# Mutating a minibinder against ribosomal protein bL21

The target was the bacterial large ribosomal subunit protein bL21.

Target sequence: MYAVVETGGKQYKVAKSEIILVERLKAKEGAEVKLSKVLLAKEGNTTHIGNPYLKGSHVVCDVLGSARGDKVIAYKYKKRKSEKKKIGHRQDFTKLKVKEIEIAE

Starting minibinder: GEEEKLIYLERQILVVFMDIAIAKSEEEKKKLKKEQFRLVKKLKKMVEKSPKYFDKAIENMKKYQDVLGIEELEKLIEEVKKIKNQ

The two are predicted to dock like this:
Amino acid sequence: MYAVVETGGKQYKVAKSEIILVERLKAKEGAEVKLSKVLLAKEGNTTHIGNPYLKGSHVVCDVLGSARGDKVIAYKYKKRKSEKKKIGHRQDFTKLKVKEIEIAE
Amino acid sequence: GEEEKLIYLERQILVVFMDIAIAKSEEEKKKLKKEQFRLVKKLKKMVEKSPKYFDKAIENMKKYQDVLGIEELEKLIEEVKKIKNQ
């Protein structure tokens, strides 16, 4: 069983017990969050497709903490400066553990 | 509405793409590829009849590609762009 959810303008394929990195959320480590923008879900041979979302459905996650995303592709070669060094902190992501996928439709 | 039908069809295609990626047998893959062909053909016909949905269809598929990384979806995006340029 899996679902595709949207958060922070991005989509993620999720399954129970999976750990995912999503765009930063304001939730604190140890908190529980519900991702309500469920685009689709597949349960065995049954496919649920939202339009645009599956109403009443959500994915329950535990916030494990922050993580730094570092997929800085395009710039790496522009190299002249270690570039991008600036921000100082790259807490672009929140680490979530998927606890439950609840599909209402 | 036609926009709702487009979204539904695109997501059906996405599910088939993901199923092919995890299929465990060649027989299952072959069955899924037949379904993929049917759905993709249907999408192309729908977009051809209603060109005003070209940008929306491409935008939706690009969102899925940015996170899901499905190469077959990227190829489909290019095919739809070709229809738009006719």
């Amino acid at each position: 069983m899996y679902a595709v959810v949207e958060t922070g303008g991005k989509q993620y394929k999720v399954a129970k017990s999976e750990i995912i990195l999503v765009e930063r959320l304001k939730a604190k480590e140890g908190a529980e969050v519900k991702l309500s923008k469920v685009l689709l879900a597949k349960e065995g041979n049954t496919t649920h497709i939202g339009n645009p979302y599956l109403k009443g459905s959500h994915v329950v996650c535990d916030v494990l903490g922050s993580a730094r995303g570092d997929k800085v592709i395009a710039y790496k070669y522009k190299k002249r400066k270690s570039e991008k060094k600036k921000i100082g902190h790259r807490q672009d992501f929140t680490k979530l553990k998927v606890k439950e996928i609840e599909i209402a439709e | 509405g036609e926009e709702e039908k487009l979204i539904y069809l695109e997501r059906q295609i996405l599910v088939v793409f993901m199923d092919i990626a995890i299929a465990k047998s060649e027989e299952e893959k072959k069955k899924l590829k037949k379904e993929q062909f049917r759905l993709v053909k249907k999408l192309k016909k729908m977009v051809e009849k209603s060109p005003k949905y070209f940008d929306k269809a491409i935008e939706n598929m690009k969102k899925y590609q940015d996170v899901l990384g499905i190469e077959e979806l990227e190829k489909l995006i290019e095919e739809v762009k070709k229809i738009k340029n006719q």

Every structure and outcome here was predicted by computer, and none was measured in an experiment.

## Trial 1: Glu4Asn + Arg11Phe

Both mutations lay in the binder's first helix. Glu4 touched target Asn51 and made a backbone hydrogen bond with it. Arg11 lay against target Leu39, Leu40, Ile49 and Pro52, and hydrogen-bonded to the backbone of Leu39, Gly50 and Pro52.

At first pass, the pair seemed to hurt predicted binding badly, and the starting design remained the reference, the best so far. No reliable bound structure emerged. Phenylalanine cannot donate arginine's side-chain hydrogen bonds, a plausible cause, though Asn4 may have contributed.

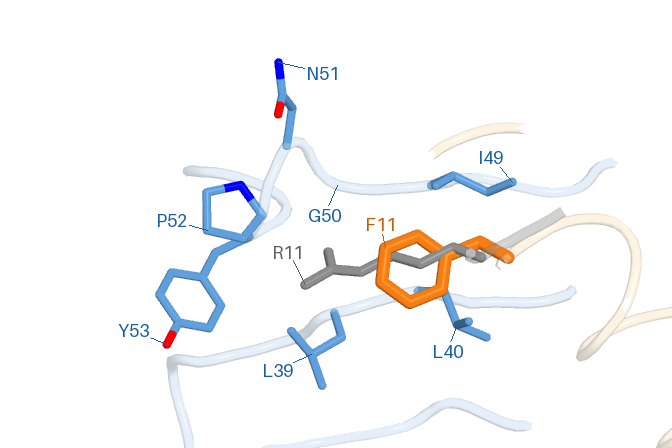
Arg11Phe near target Leu39, Gly50 and Pro52, with the old side chain gray, the new one orange and target residues blue. In every panel, a dashed line is a polar contact in that particular model; only those that persist from model to model count as bonds in the text.

## Trial 2: Glu4Ser + Asp19Glu

Glu4 contacted target Asn51, while Asp19, farther along the first helix, formed a salt bridge with target Lys42.

With these mutations present, the binder's predicted hold tightened, and the variant became the reference. Ser4 only grazed Asn51. Glu19 gave up the salt bridge but stayed against Lys42 and hydrogen-bonded to target Tyr2, probably thanks to its extra methylene. Binder Met18 also gained contact with target Val4 and Lys13.

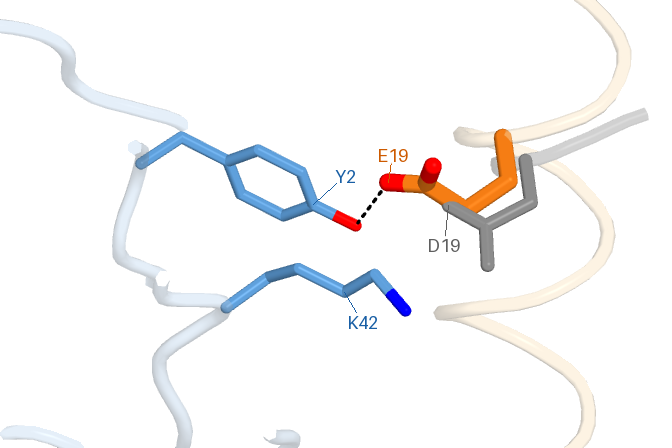
Asp19Glu beside target Tyr2 and Lys42.

## Trial 3: Asp66Pro + Val67Ile

In the third helix, Asp66 brushed target Lys10 and Gln11, and Val67 rested on target Val4, Gln11 and Tyr12.

This mutant looked like a large step backward in predicted affinity and was dropped. Pro66 met Lys10 and Tyr12, and Ile67 kept valine's partners. Binder Lys63 gained a salt bridge to target Glu6 and a backbone hydrogen bond to Gln11, while binder Gln12 lost target Ile49. These contacts did not explain so large a decline.

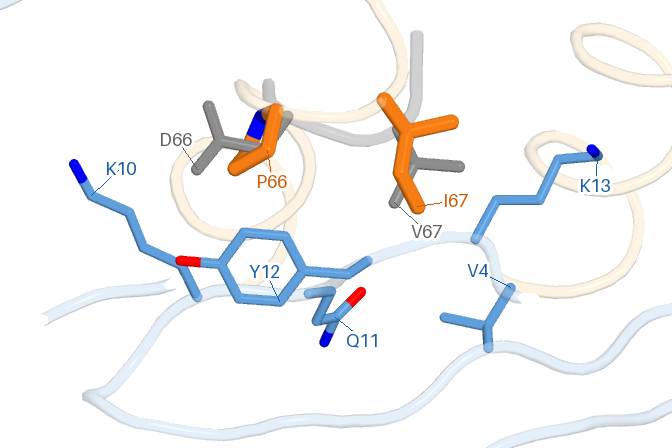
Asp66Pro + Val67Ile near target Val4, Lys10, Gln11 and Tyr12.

## Trial 4: Tyr64Met + Val67Ile

Tyr64, also in the third helix, skimmed target Gln11, which Val67 contacted along with Val4 and Tyr12.

The pair seemed to hurt predicted binding, so the reference stood. The binder shifted, bringing Met64 onto target Leu39, Ile49 and Pro52, and Ile67 onto Leu39, Pro52 and Tyr53. Binder Tyr8 lost Ile49, and Arg11 traded its hydrogen bond to Gly50 for one to Ile49. The new arrangement apparently repaid less than it cost.

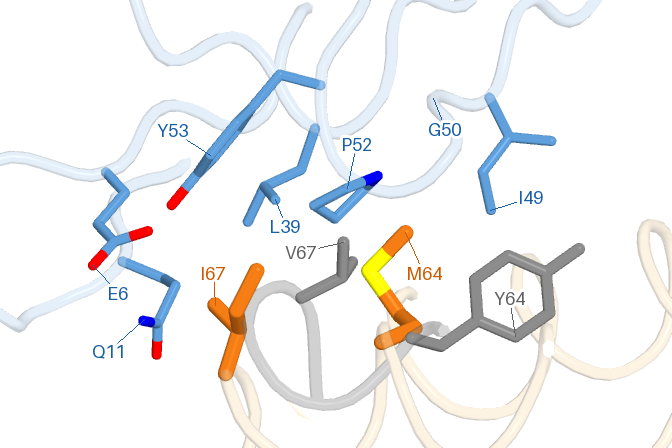
Tyr64Met + Val67Ile near target Gln11, Leu39, Ile49 and Pro52, with the old binder laid onto the new pose.

## Trial 5: Ser4Thr + Tyr8Asn

Ser4 lightly touched target Asn51, and Tyr8, one helical turn away, leaned on target Ile49.

Given these changes, the computed grip loosened sharply, and neither was kept. The complex could not be modelled with confidence. Small, polar asparagine would cover isoleucine poorly compared with an aromatic ring, although the effect of Thr4 could not be separated.

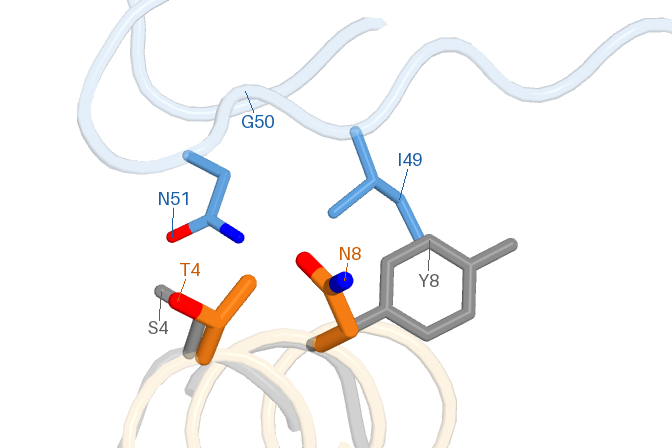
Ser4Thr + Tyr8Asn near target Ile49 and Asn51, with the variant laid onto the earlier design's pose.

## Trial 6: Val15Leu + Glu19Trp

Val15, in the first helix, nestled against target Leu40 and Thr47. Glu19 touched target Lys42 and hydrogen-bonded to Tyr2.

The mutant looked like a major setback in the prediction and was discarded. It had no dependable pose. Both replacements added bulk on the same helical face and may have crowded the target, and tryptophan also removed the carboxylate.

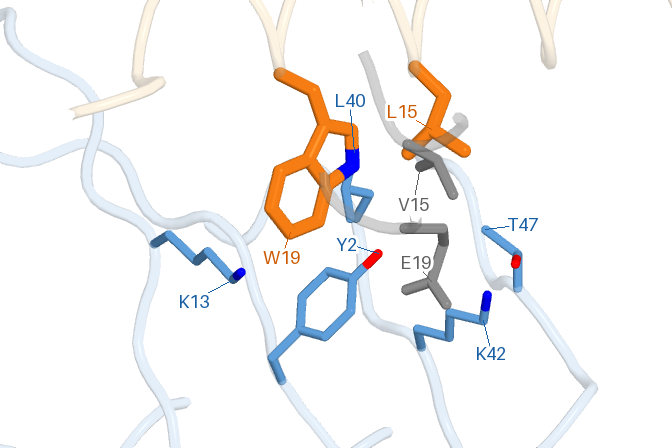
Val15Leu + Glu19Trp near target Tyr2, Leu40, Lys42 and Thr47.

## Trial 7: Leu6Met + Asp66Phe

Leu6, in the first helix, had no consistent target contact, and Asp66 just reached target Lys10 and Gln11.

On a quick look, these mutations weakened predicted binding, leaving the reference unchanged. Met6 stayed off the interface, and Phe66 lay against Lys10. The contacts offered no clear reason for the loss.

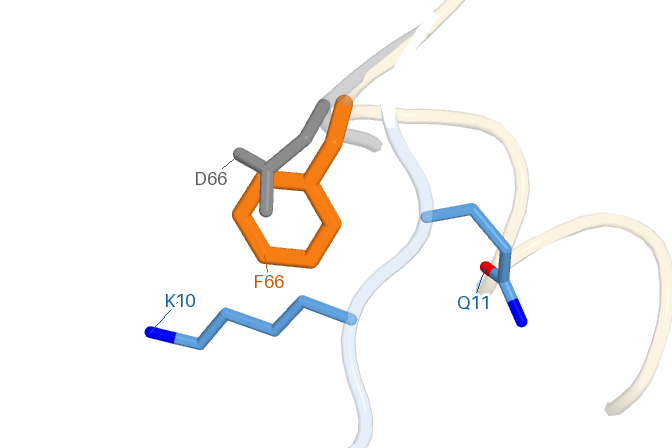
Asp66Phe beside target Lys10 and Gln11.

## Trial 8: Glu19Lys + Glu78Asp

Glu19 sat against target Tyr2 and Lys42, whereas Glu78, in the fourth helix, made no lasting target contact.

With both in place, the expected hold was far looser, and the variant was set aside. Its placement on the target was uncertain. Lys19 was the likelier culprit, since it would put a positive charge beside Lys42 and could not accept a hydrogen bond from Tyr2.

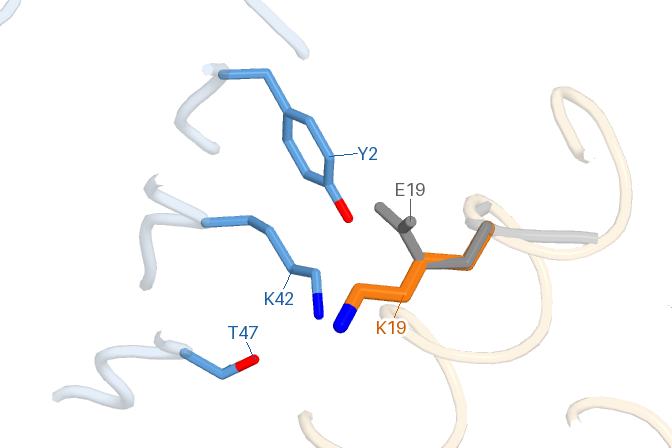
Glu19Lys near target Tyr2 and Lys42, with the variant laid onto the earlier design's pose.

## Trial 9: Ile7Val + Asp66Met

Ile7, in the first helix, grazed target Asn51, as Asp66 did Lys10 and Gln11.

This mutant looked like a long step backward computationally and was not kept. Neither new residue touched the target consistently. Binder Leu68 gained target Lys13, but Met18 and Val67 both lost target Val4, and Val67 also lost Tyr12. Thinner packing on that patch may account for the decline.

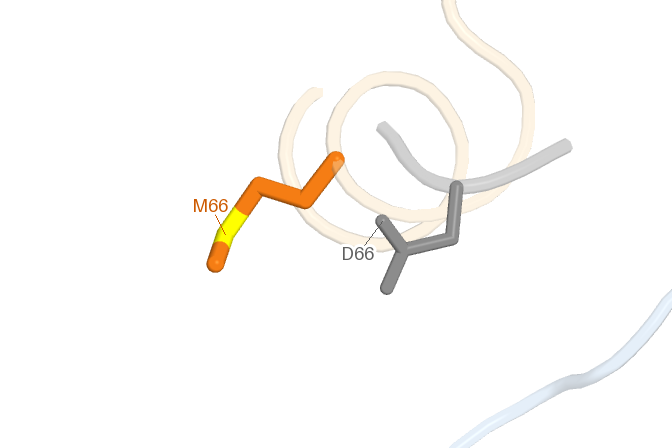
Asp66Met, with the old binder laid onto the new pose and no target residue close enough to draw.

## Trial 10: Tyr8Gln + Val67Ile

Tyr8 covered target Ile49, and Val67 touched target Val4, Gln11 and Tyr12.

The pair seemed to damage predicted binding severely, so the reference stayed. Gln8 still reached Ile49, but Ile67 retained only Gln11. As in trial 5, a polar amide had replaced the ring at position 8, suggesting that mere contact with Ile49 was not enough, though the losses at position 67 could also have mattered.

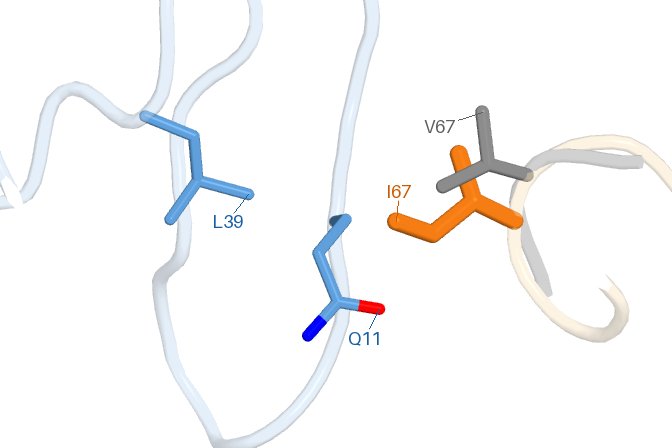
Val67Ile near target Gln11 and Leu39, with the old binder laid onto the new pose.

## Trial 11: Tyr64Met + Asp66Pro

Tyr64 and Asp66 both made only glancing contact with target Gln11, and Asp66 also with Lys10.

Provided both mutations were present, the modelled hold tightened, making this the new reference. Met64 remained marginal, while Pro66 settled against Lys10, Gln11 and Tyr12. Binder Lys63 formed a backbone-to-backbone hydrogen bond with Gln11, and binder Leu14 gained target Val4, although Val67 lost Val4 and Gln12 slipped from Ile49.

Proline's rigid ring may have positioned the nearby backbone against the target strand. The same hydrogen bond had appeared in trial 3, however, so it did not guarantee a gain.

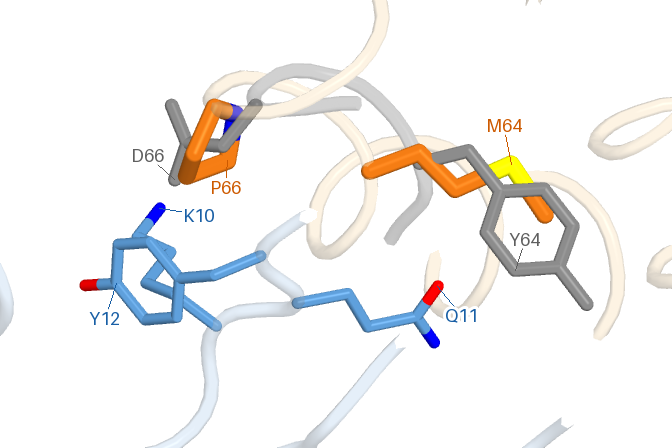
Tyr64Met + Asp66Pro beside target Lys10, Gln11 and Tyr12.

## Trial 12: Lys63Thr + Pro66Arg

Lys63 paired its backbone with target Gln11, and Pro66 lay on target Lys10, Gln11 and Tyr12.

The mutant looked much poorer in predicted affinity and went no further. Thr63 lost the hydrogen bond, and Arg66 had no stable target contact. Binder Gln12 regained Ile49, but Leu14 left Val4. Flexible, positive arginine was probably a poor substitute for proline near Lys10, though Thr63 may have shared the blame.

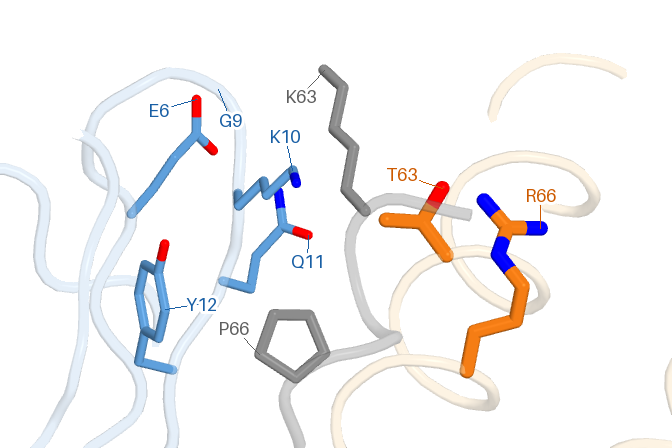
Lys63Thr + Pro66Arg near target Lys10, Gln11 and Tyr12.

## Trial 13: Gln12Met + Val67Ile

Binder Gln12, in the first helix, scarcely reached target Ile49, and Val67 now touched target Gln11 and Tyr12.

At first pass, the pair seemed to help predicted binding, and it became the reference. Met12 lay against Ile49, and Ile67 spanned target Val4, Gln11, Tyr12 and Lys13, while Ser4 lost a backbone hydrogen bond to Asn51. Added nonpolar coverage probably drove the gain. Val67Ile had appeared in three weaker variants, so its value may have depended on the mutations around it.

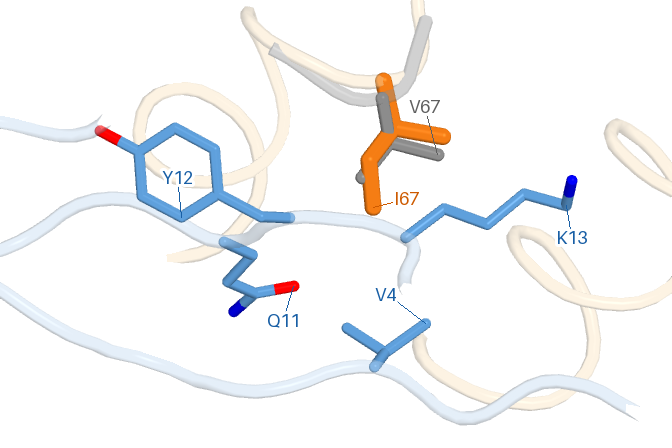
Val67Ile beside target Val4, Gln11, Tyr12 and Lys13.

## Trial 14: Ile7Ser + Ile67Thr

Ile7 brushed target Gly50 and Asn51, and Ile67 covered target Val4, Gln11, Tyr12 and Lys13.

With these substitutions, the predicted hold slackened greatly, and the reference was retained. No trustworthy complex was obtained. Both mutations swapped hydrocarbon for a smaller, hydroxyl-bearing side chain, which probably cost most at the well-packed position 67.

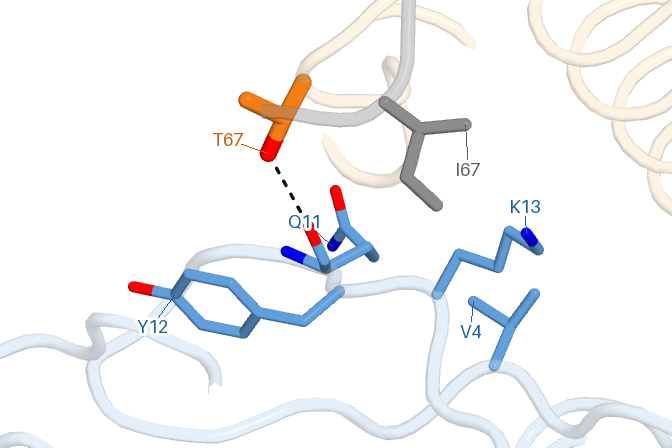
Ile67Thr near target Val4, Gln11, Tyr12 and Lys13.

## Trial 15: Pro66Lys + Ile67Glu

Together, Pro66 and Ile67 covered target Val4 and the strand from Lys10 to Lys13.

This mutant looked like a steep step backward in the model and was rejected. Lys66 made no persistent target contact, while Glu67 touched Lys10 and hydrogen-bonded to the Gln11 backbone. Binder Lys63 moved its hydrogen bond from Gln11 to Gly9, and Leu68 replaced Leu14 and Met18 on target Val4. Charged side chains apparently suited this patch less well than compact nonpolar ones.

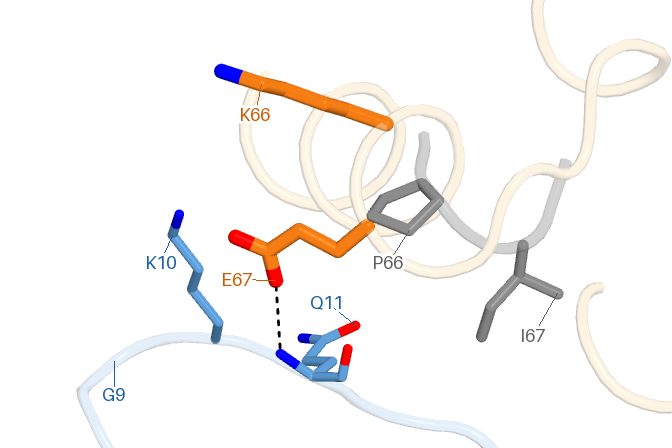
Pro66Lys + Ile67Glu near target Gly9, Lys10 and Gln11, with the old binder laid onto the new pose.

## Trial 16: Arg11Phe + Met64Gln

Arg11 still hydrogen-bonded to the backbone of target Leu39, Gly50 and Pro52, while Met64 only skimmed target Gln11.

The pair seemed to hurt predicted binding heavily, and neither mutation was adopted. The bound arrangement was again unresolved. Arg11Phe had now given this result with two different partner mutations, strengthening the inference that arginine anchored the interface.

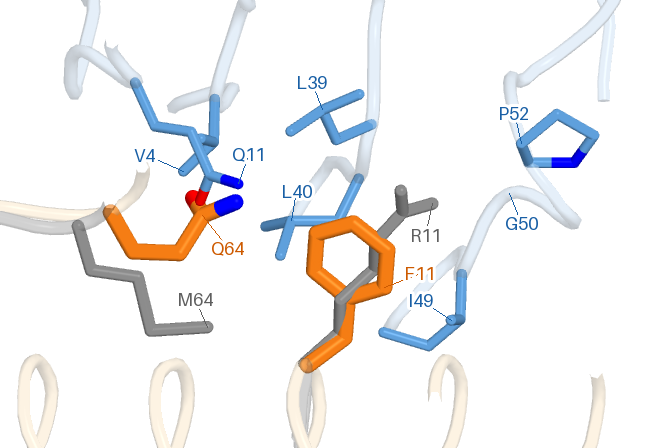
Arg11Phe + Met64Gln near target Gln11, Leu39, Gly50 and Pro52, with the variant laid onto the earlier design's pose.

## The final design

The best design came from trial 13 and carried Glu4Ser + Gln12Met + Asp19Glu + Tyr64Met + Asp66Pro + Val67Ile. Its interface was modelled with confidence, and it was predicted to bind far better than the starting design.

Final sequence: GEESKLIYLERMILVVFMEIAIAKSEEEKKKLKKEQFRLVKKLKKMVEKSPKYFDKAIENMKKMQPILGIEELEKLIEEVKKIKNQ

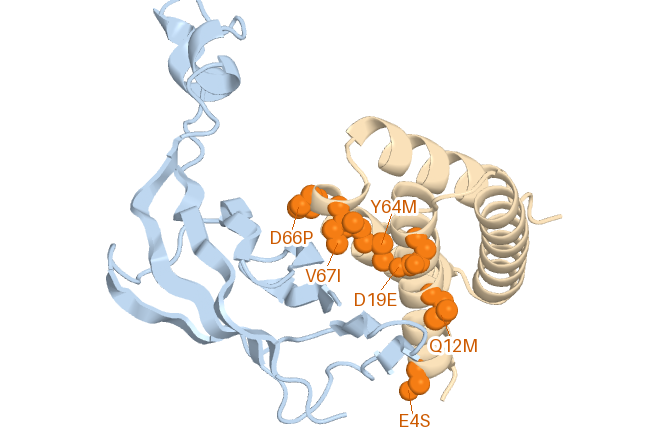
The final complex, with the target pale blue, the binder pale orange and side chains that differ from the start as orange spheres.

## What the predictions favored

Because mutations came in pairs, each positional preference is an inference. On the binder's first helix, the predictions favored Arg11 to hydrogen-bond with the target backbone at Leu39, Gly50 and Pro52, flanked by aromatic Tyr8 and nonpolar Met12 over target Ile49. They also favored compact Val15 against Leu40 and Thr47, hydrophobic Leu14 and Met18 on Val4, and acidic Glu19 reaching Tyr2 beside Lys42. Small, polar Ser4 sufficed near Asn51.

On the third helix, they favored the Lys63 backbone paired with target Gln11, rigid Pro66 against Lys10 and Tyr12, and nonpolar Ile67 across Val4, Tyr12 and Lys13. Pro66 and Ile67 were retained only in designs that also had Met64.

The predictions argued against losing Arg11, placing polar amides at position 8, adding bulk at 15 and 19 together, putting a positive charge at 19 or 66, and making position 67 polar or charged.